# Antibody Fv variants against Sporosarcina globispora isomaltosyltransferase

The starting design was an antibody Fv modelled against strands and loops of isomaltosyltransferase (ctsY) from Sporosarcina globispora. The target sequence used may be a single domain of the enzyme.

Target: VEYEAEFGVQSGVSTNTNHAGYTGTGFVDGFETLGDNVAFDVSVKAAGTYTMKVRYSSGAGNGSRAIYVNNTKVTDLALPQTTSWDTWGTATFSVSLSTGLNTVKVSYDGTSSLGINFDNIAIV

Starting design: VH: EVQLVESGGGLVQPGRSLRLSCAASGFTFDDYAIHWVRLAPGKGLEWVSGISWDSGSIGYADSVKGRFTISRDNAKNSLYLQMNSLRAEDTALYYCAKDAYWRKESWAFDVWGQGTTVTVSS VL: QSVVTQPPSASGSLGQSVTISCTGTSSDVGGNQYVSWYQQHPGKAPKLMIKIVSKRPSGVPDRFSGSKSGNTASLTVSGLQAEDEADYYCSSYAGSNLVFGGGTKLTVL

Predicted starting complex, target first:
């Protein structure tokens, strides 16, 4: 199941289309202020460990974003440099999810760096 | 004290050339896209040209394509605009302006110089 | 080349609100979030008042706000003060370049 960034709940960020290769109707950029984020309601039928992936572009260097689940930070997800802002990569991470609804946030916090283009997040 | 200072303006005849310079200080120049924007009497602000932090993306307004060339020298913290085949309608106050966002576009210009005047007149 | 339209003038009384429109197309104002507003006093360089449709840079009073609906962006200046009398320009990304509106002269009555 894929969750398009432009359909997440956006705080401090915005949806744009000026870099080709995104899925859906656009990508999210504009991460610059601590706490800027996109949040998703992710529902699972059973509690457990899930592998998730982020599709992103990081054309200026190696980036990172904090991942929160239900307001608890899970990881600082490394987003290795892509060849350009029109080139897209994927990064994976493991999370524990509770049965039913979980709020997953991709956030710019005190350990995050660089702007990124954020395309989608998915359960693998 | 983030500053941009333009120079190189003057009075020139139509068909001639002029080279504008913009000196940057107080910030890391090679982390930001820089643009030329002009203000003409009766016409308001017009975006002229822009160049990314690494010169990998360059753009021009249709009105200047083929005549103007933007360039930057990051070692010298300088932006340039080579203006060839000047026309009367190029008469304006030319500003250089810095994109607000680190090594990515926002198309919002948070720092401007005071401008240098170009007058193209017979 | 894209055309972005602003009213040539706007006015309001001290303490009132005024809204300046910036109308483009789906190829510029309506098609992206890279929309900005600048204030320019006579003889001065433009000052960035709003970026990314509605974000206020540090140092800009909160009585300046921006919004967008469809192909029209709006700058609202509330609690008008004498120093708000200036020219106001919108700008929008337009597919490989930037376009400015023609400018609006705001008069404070």
């Amino acid at each position: 199941v894929e969750y398009e960034a432009e359909f997440g709940v956006q705080s401090g960020v915005s949806t744009n289309t000026n870099h080709a290769g995104y899925t859906g109707t656009g990508f999210v950029d504009g991460f610059e202020t601590l706490g800027d984020n996109v949040a998703f309601d992710v529902s699972v039928k059973a509690a457990g460990t899930y592998t998730m992936k982020v599709r992103y572009s990081s054309g200026a260097g190696n980036g990172s974003r904090a991942i929160y689940v239900n307001n608890t930070k899970v990881t600082d997800l490394a987003l290795p440099q892509t060849t350009s802002w029109d080139t897209w990569g994927t990064a994976t991470f493991s999370v524990s999810l509770s049965t039913g609804l979980n709020t997953v946030k991709v956030s710019y916090d005190g350990t995050s760096s660089l702007g990124i283009n954020f395309d989608n997040i998915a359960i693998v | 004290e983030v500053q941009l200072v333009e120079s190189g303006g003057g009075l020139v005849q139509p068909g001639r050339s002029l080279r504008l310079s913009c000196a940057a200080s107080g910030f890391t120049f090679d982390d930001y896209a820089i643009h030329w924007v002009r203000l003409a009497p009766g016409k308001g602000l017009e975006w002229v040209s822009g160049i990314s932090w690494d010169s990998g993306s360059i753009g021009y307004a249709d009105s200047v394509k083929g005549r103007f060339t933007i360039s930057r020298d990051n070692a010298k913290n300088s932006l340039y605009l080579q203006m060839n085949s000047l026309r009367a309608e190029d008469t304006a106050l030319y500003y250089c302006a810095k994109d607000a966002y680190w090594r990515k576009e926002s198309w919002a210009f948070d720092v401007w110089g005071q401008g240098t005047t170009v007058t193209v007149s017979s | 080349q894209s055309v972005v339209t602003q009213p040539p003038s706007a006015s309001g009384s001290l303490g009132q609100s005024v809204t300046i429109s910036c109308t483009g197309t789906s190829s510029d104002v309506g098609g992206n979030q890279y929309v900005s507003w600048y204030q320019q006093h006579p003889g001065k360089a433009p000052k960035l008042m709003i970026k990314i449709v509605s974000k206020r840079p540090s140092g800009v009073p909160d009585r300046f706000s921006g919004s967008k609906s469809g192909n029209t962006a709006s700058l609202t200046v509330s609690g008008l003060q004498a120093e708000d009398e200036a020219d106001y320009y919108c700008s929008s990304y337009a597919g490989s370049n930037l376009v400015f509106g023609g400018g609006t002269k705001l008069t404070v009555l």

All structures and outcomes here were computed, and none was measured. Residues are numbered sequentially along each chain, not by an antibody scheme.

The heavy chain engaged mainly through CDR-H3. Its Tyr101 lay against target Glu32, its Trp102 covered target Ala60 and Leu114, and its Lys104 formed a salt bridge with target Asp29. Light-chain Gln33, Tyr34 and Tyr93 lined target Ser14, Asn16 and Asn18, while light-chain Lys51 and Lys55 paired with target Glu32. Each design was compared with its parent, the best design up to that point.

1. Heavy-chain Trp107 to His with light-chain Gln33 to Arg scored far below the parent. In CDR-L1, Gln33 had rested against target Ser14 and Asn16, with its backbone hydrogen-bonded to the latter. Trp107, in CDR-H3, had made no consistent contact. The new complex could not be modelled reliably, so neither replacement could be singled out, and both were dropped.

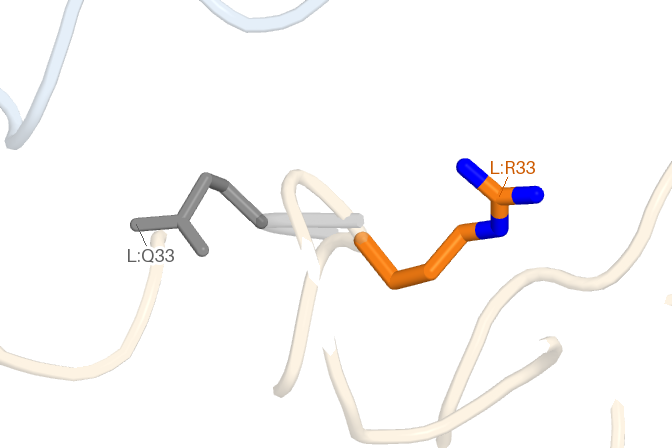
Light-chain Gln33 to Arg is shown with the parent overlaid on the new pose, the old side chain gray and the new orange; target residues, blue in other close-ups, are too distant to appear. The close-ups each come from a single predicted structure, whose polar contacts are dashed; the description keeps to bonds found in a majority of the models.

2. Heavy-chain Trp107 to His with light-chain Tyr93 to Ser was predicted to be very damaging. The pair removed the CDR-L3 ring that had lain against target Asn18, and the Fv had no dependable placement. His107 was common to this design and the previous one but was never tried alone, so its share remained unknown. The starting design stayed the parent.

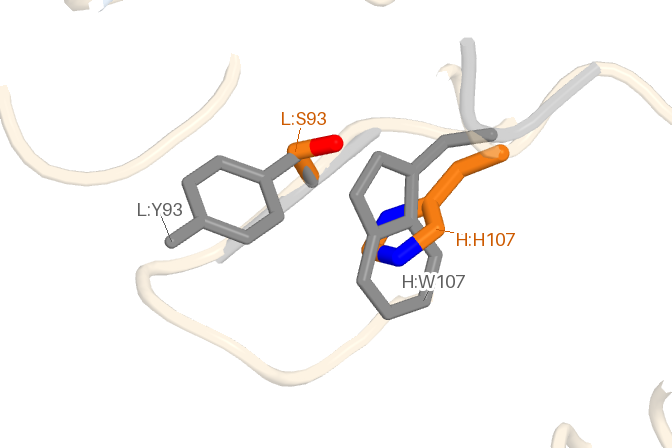
Light-chain Tyr93 to Ser and heavy-chain Trp107 to His are shown with the parent overlaid on the new pose and no target residue near enough to draw.

3. With heavy-chain Tyr101 to Trp and Trp107 to Tyr, the Fv was expected to be a stronger binder. Tyr101 had hydrogen-bonded to the backbone of target Phe31. Trp101 instead spread across target Asp29, Gly30 and Glu32 and hydrogen-bonded to Glu32, while Tyr107 grazed target Asn18. Heavy-chain Glu105 lost its contacts with target Asn18 and His19. A broad indole with an NH donor plausibly suited this acidic patch, although the replacements were not separated. Both were carried forward.

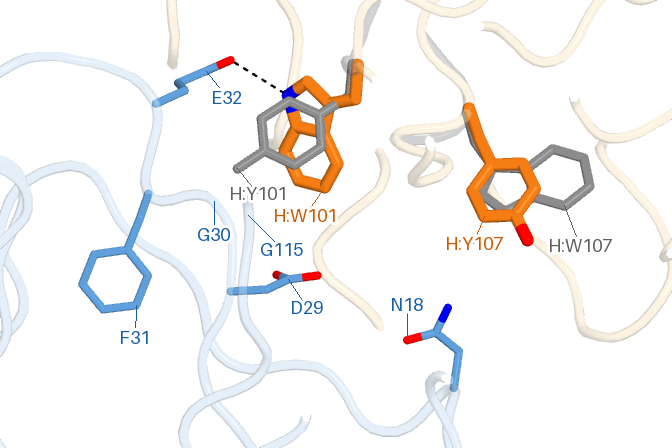
Heavy-chain Tyr101 to Trp and Trp107 to Tyr appear with target Asn18, Asp29, Gly30, Phe31, Glu32 and Gly115.

4. Heavy-chain Trp101 to Tyr with light-chain Tyr93 to Glu made binding much less likely, by the model. The design gave up both the indole over target Asp29, Gly30 and Glu32 and the ring beside target Asn18, and it yielded no trustworthy complex. Because the starting design had docked with Tyr101, Glu93 was the likelier cause, though only by inference. Neither was kept.

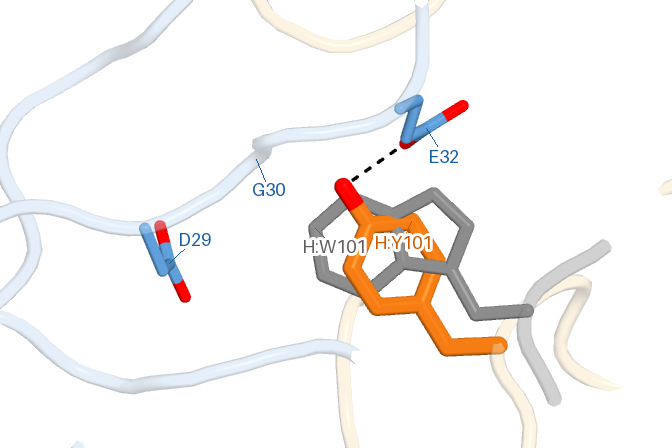
Heavy-chain Trp101 to Tyr is shown beside target Asp29, Gly30 and Glu32.

5. Light-chain Tyr34 to Thr scored below the parent. This CDR-L1 tyrosine had contacted target Asn16, Asn18 and Asp29, hydrogen-bonding to Asn18 and Asp29. Threonine bonded only to Asn16. Nearby, the backbone of light-chain Gly31 gained a bond to target Thr17, while that of light-chain Gln33 lost its bond to Asn16. The shorter side chain apparently could not carry its hydroxyl far enough, and Tyr34 stayed.

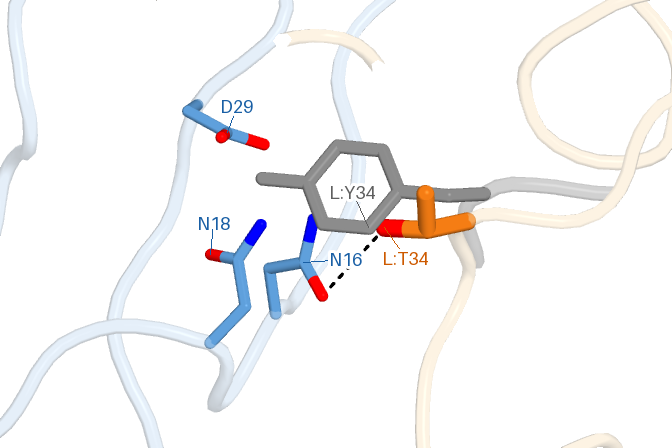
Light-chain Tyr34 to Thr is shown with target Asn16, Asn18 and Asp29.

6. Light-chain Tyr34 to His was expected to give a much weaker binder. Histidine kept an aromatic ring but lacked the reach of tyrosine's hydroxyl, which may have been needed to bridge target Asn18 and Asp29. The modelled complex was too uncertain to explain why it fared worse than threonine. The parent was retained.

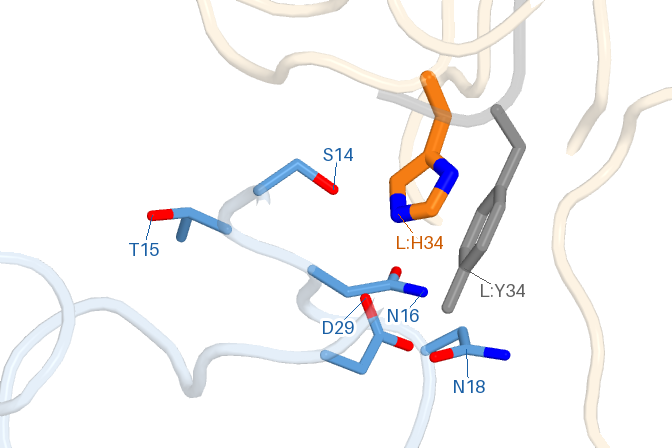
Light-chain Tyr34 to His appears with target Ser14, Thr15, Asn16, Asn18 and Asp29.

7. Heavy-chain Trp53 to Met was predicted to be damaging. The CDR-H2 tryptophan had only brushed target Trp85, and methionine made no lasting contact. CDR-H3 contacts also shifted. Heavy-chain Arg103 traded its backbone bond to Trp85 for a bond to the backbone of target Ala60, heavy-chain Trp102 left Ala60, and heavy-chain Lys104 settled against target Asp29 and Gly115. Trp53 may therefore have helped position the neighbouring loop, and it was kept.

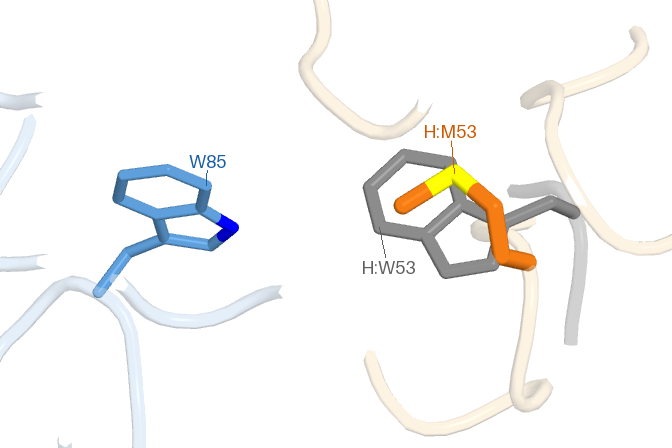
Heavy-chain Trp53 to Met is shown next to target Trp85.

8. The design combining heavy-chain Trp101 to Tyr and light-chain Tyr93 to Asn scored far below the parent. The indole at target Glu32 and the ring at target Asn18 were again removed together, and no reliable docking emerged. Neutral asparagine fared like glutamate in design 4, suggesting that negative charge alone had not caused that result. Both replacements were discarded.

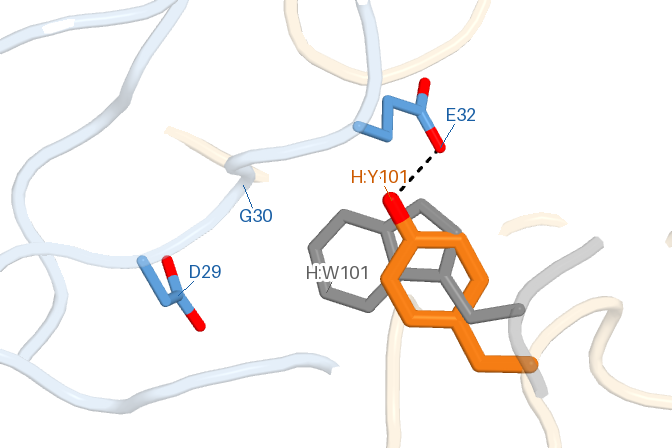
Heavy-chain Trp101 to Tyr appears with target Asp29, Gly30 and Glu32.

9. Light-chain Asn32 to Gln was predicted to be advantageous. From CDR-L1, asparagine had only just reached target Asn16. Glutamine lay along target Asn16, Thr17 and Asn18, hydrogen-bonding to the Thr17 side chain and the backbone of Thr17 and Asn18. Light-chain Tyr34 also gained a bond to Asn16. The extra methylene seemingly brought the same amide within range of this polar stretch. This design became the parent.

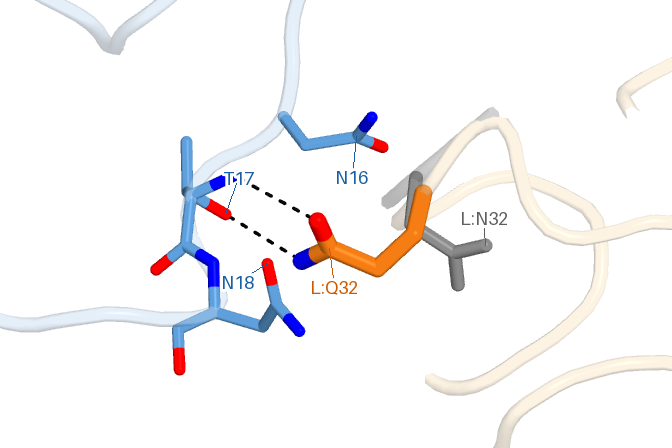
Light-chain Asn32 to Gln is shown with target Asn16, Thr17 and Asn18.

10. Light-chain Tyr93 to Ser left the Fv far less likely to bind, by the model. Serine did not maintain the contact with target Asn18, and light-chain Gln32 lost its contact with target Asn16 and its bonds to Thr17. Made alone, this replacement suggested that the ring both covered Asn18 and supported CDR-L1, consistent with the earlier paired replacements at this position. Tyr93 remained.

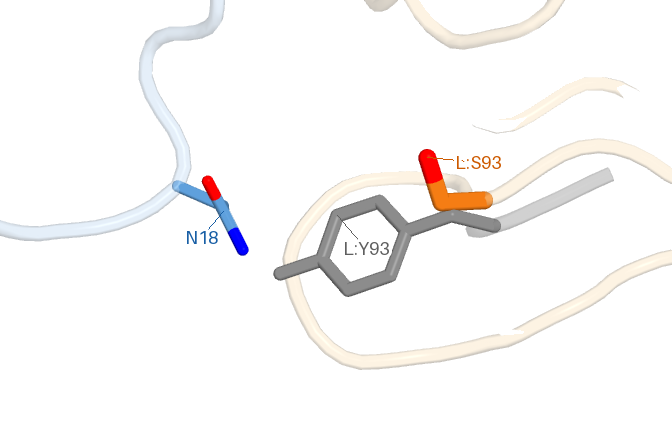
Light-chain Tyr93 to Ser is shown beside target Asn18.

11. Heavy-chain Trp102 to Tyr with light-chain Ile52 to His scored above the parent. Tyr102 covered target Ala60 and Leu114 as tryptophan had, so either ring appeared to fit this nonpolar patch. In CDR-L2, Ile52 had skimmed target Ser14, whereas His52 lightly met target Glu32. Heavy-chain Arg103 gained contact with Ala60, and light-chain Gln32 no longer rested against target Asn18. These small shifts did not clearly explain the gain or assign it to either replacement. Both were carried forward.

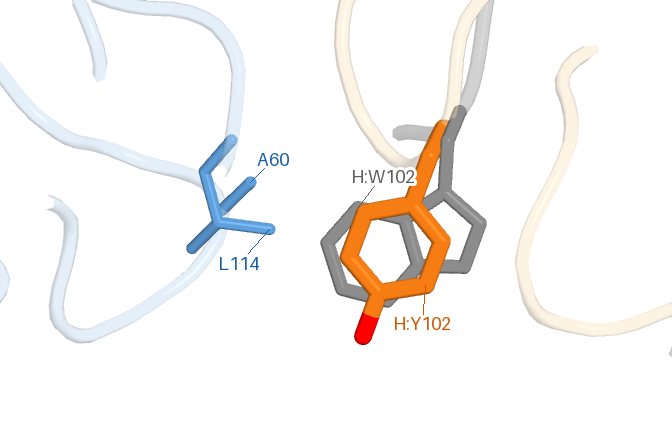
Heavy-chain Trp102 to Tyr appears with target Ala60 and Leu114.

12. Light-chain Tyr34 to Thr, made in this newer parent, was predicted to be severely damaging. Tyrosine's hydrogen bonds to target Asn16, Asn18 and Asp29 gave way to a marginal contact with Asn16. Heavy-chain Trp101 also came away from Asp29, and light-chain Gln32 lost part of its hold on target Thr17. The penalty exceeded that in design 5, perhaps because more of the interface now depended on Tyr34. The replacement was dropped.

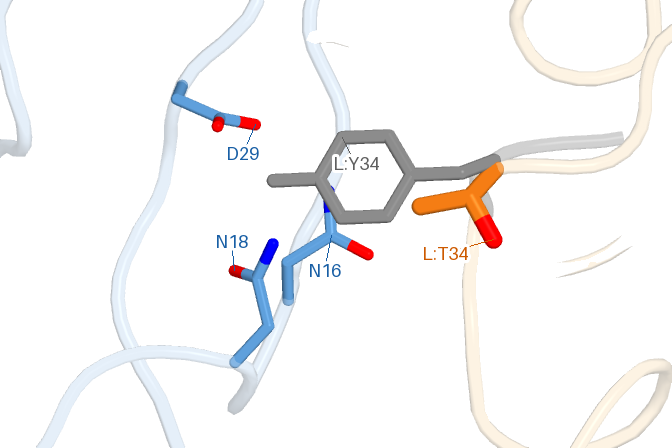
Light-chain Tyr34 to Thr is drawn with target Asn16, Asn18 and Asp29.

13. After heavy-chain Lys104 to Met, the design was expected to be a far weaker binder. Lysine had lain against target Trp85 and Gly115, with a salt bridge to target Asp29 and a hydrogen bond to target Asn117. Methionine offered a similar shape without the charged amine, and the model could not place the Fv with any certainty. That pointed to the amine as the important feature, and Lys104 stayed.

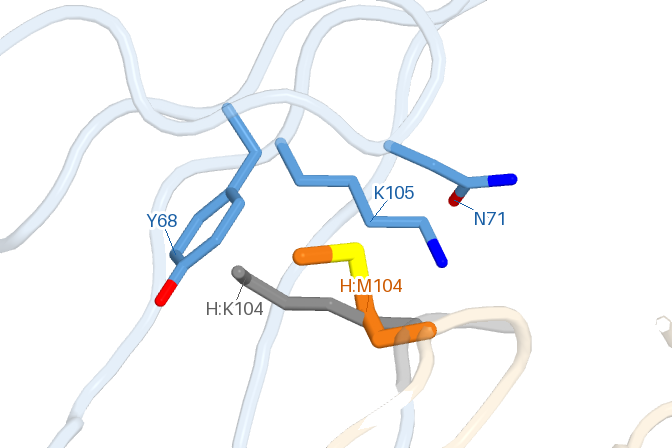
Heavy-chain Lys104 to Met is shown with the parent overlaid on the new pose, near target Tyr68, Asn71 and Lys105.

14. Heavy-chain Tyr107 to Asn with light-chain Gln32 to Leu scored far below the parent. Neither new side chain held a contact, and leucine had no amide to bond with target Thr17. Light-chain Gln33 bonded to Thr17 instead, losing its contact with target Ser14 and its backbone bond to target Asn16. Light-chain Tyr34 lost its Asn16 bond too. The missing amide was a plausible cause, but Asn107 may have contributed. Neither was kept.

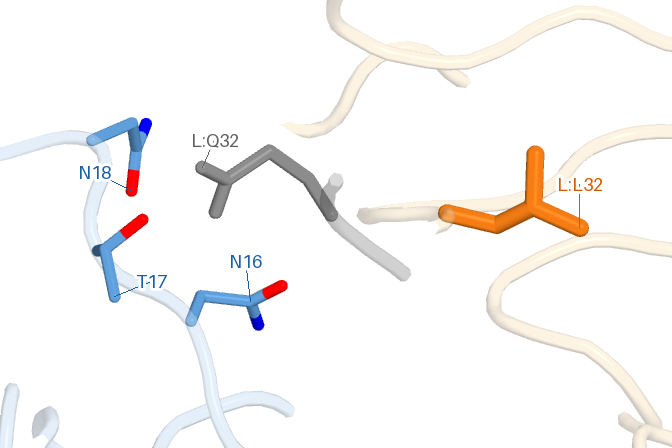
Light-chain Gln32 to Leu appears with target Asn16, Thr17 and Asn18.

Design 11 was the best overall, with a confidently modelled interface, and was expected to be a much stronger binder than the start. It carried heavy-chain Trp101, Tyr102 and Tyr107 with light-chain Gln32 and His52.

Final design: VH: EVQLVESGGGLVQPGRSLRLSCAASGFTFDDYAIHWVRLAPGKGLEWVSGISWDSGSIGYADSVKGRFTISRDNAKNSLYLQMNSLRAEDTALYYCAKDAWYRKESYAFDVWGQGTTVTVSS VL: QSVVTQPPSASGSLGQSVTISCTGTSSDVGGQQYVSWYQQHPGKAPKLMIKHVSKRPSGVPDRFSGSKSGNTASLTVSGLQAEDEADYYCSSYAGSNLVFGGGTKLTVL

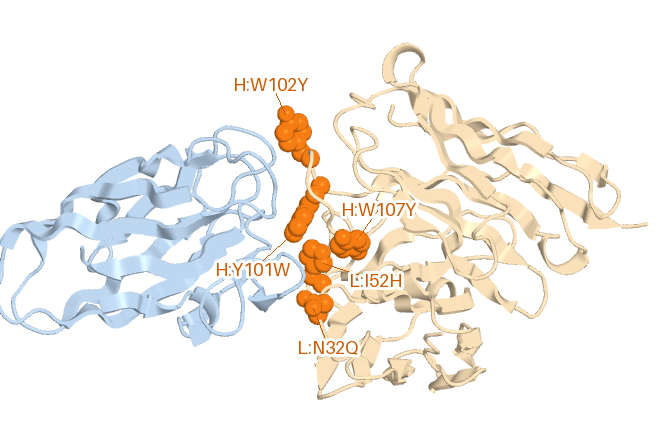
The final complex is shown with the target pale blue, the binder pale orange and the side chains that differ from the start as orange spheres.

On the heavy chain, the predictions favored a charged lysine at 104 facing target Asp29 and Asn117, and tryptophan at 53 beside target Trp85. With support only from paired replacements, they also favored tryptophan at 101 over target Asp29, Gly30 and Glu32, an aromatic ring at 102 on target Ala60 and Leu114, and tyrosine at 107.

On the light chain, they favored side chains with enough reach to meet target Asn16 through Asn18: glutamine at 32 and tyrosines at 34 and 93. Light-chain Lys51 and Lys55, finally paired with target Glu32 and Asp36 respectively, were never varied. The changes to avoid, by the model, were shortening either light-chain tyrosine, removing the charge at heavy-chain 104, and giving up heavy-chain Trp53 merely because its direct contact looked slight.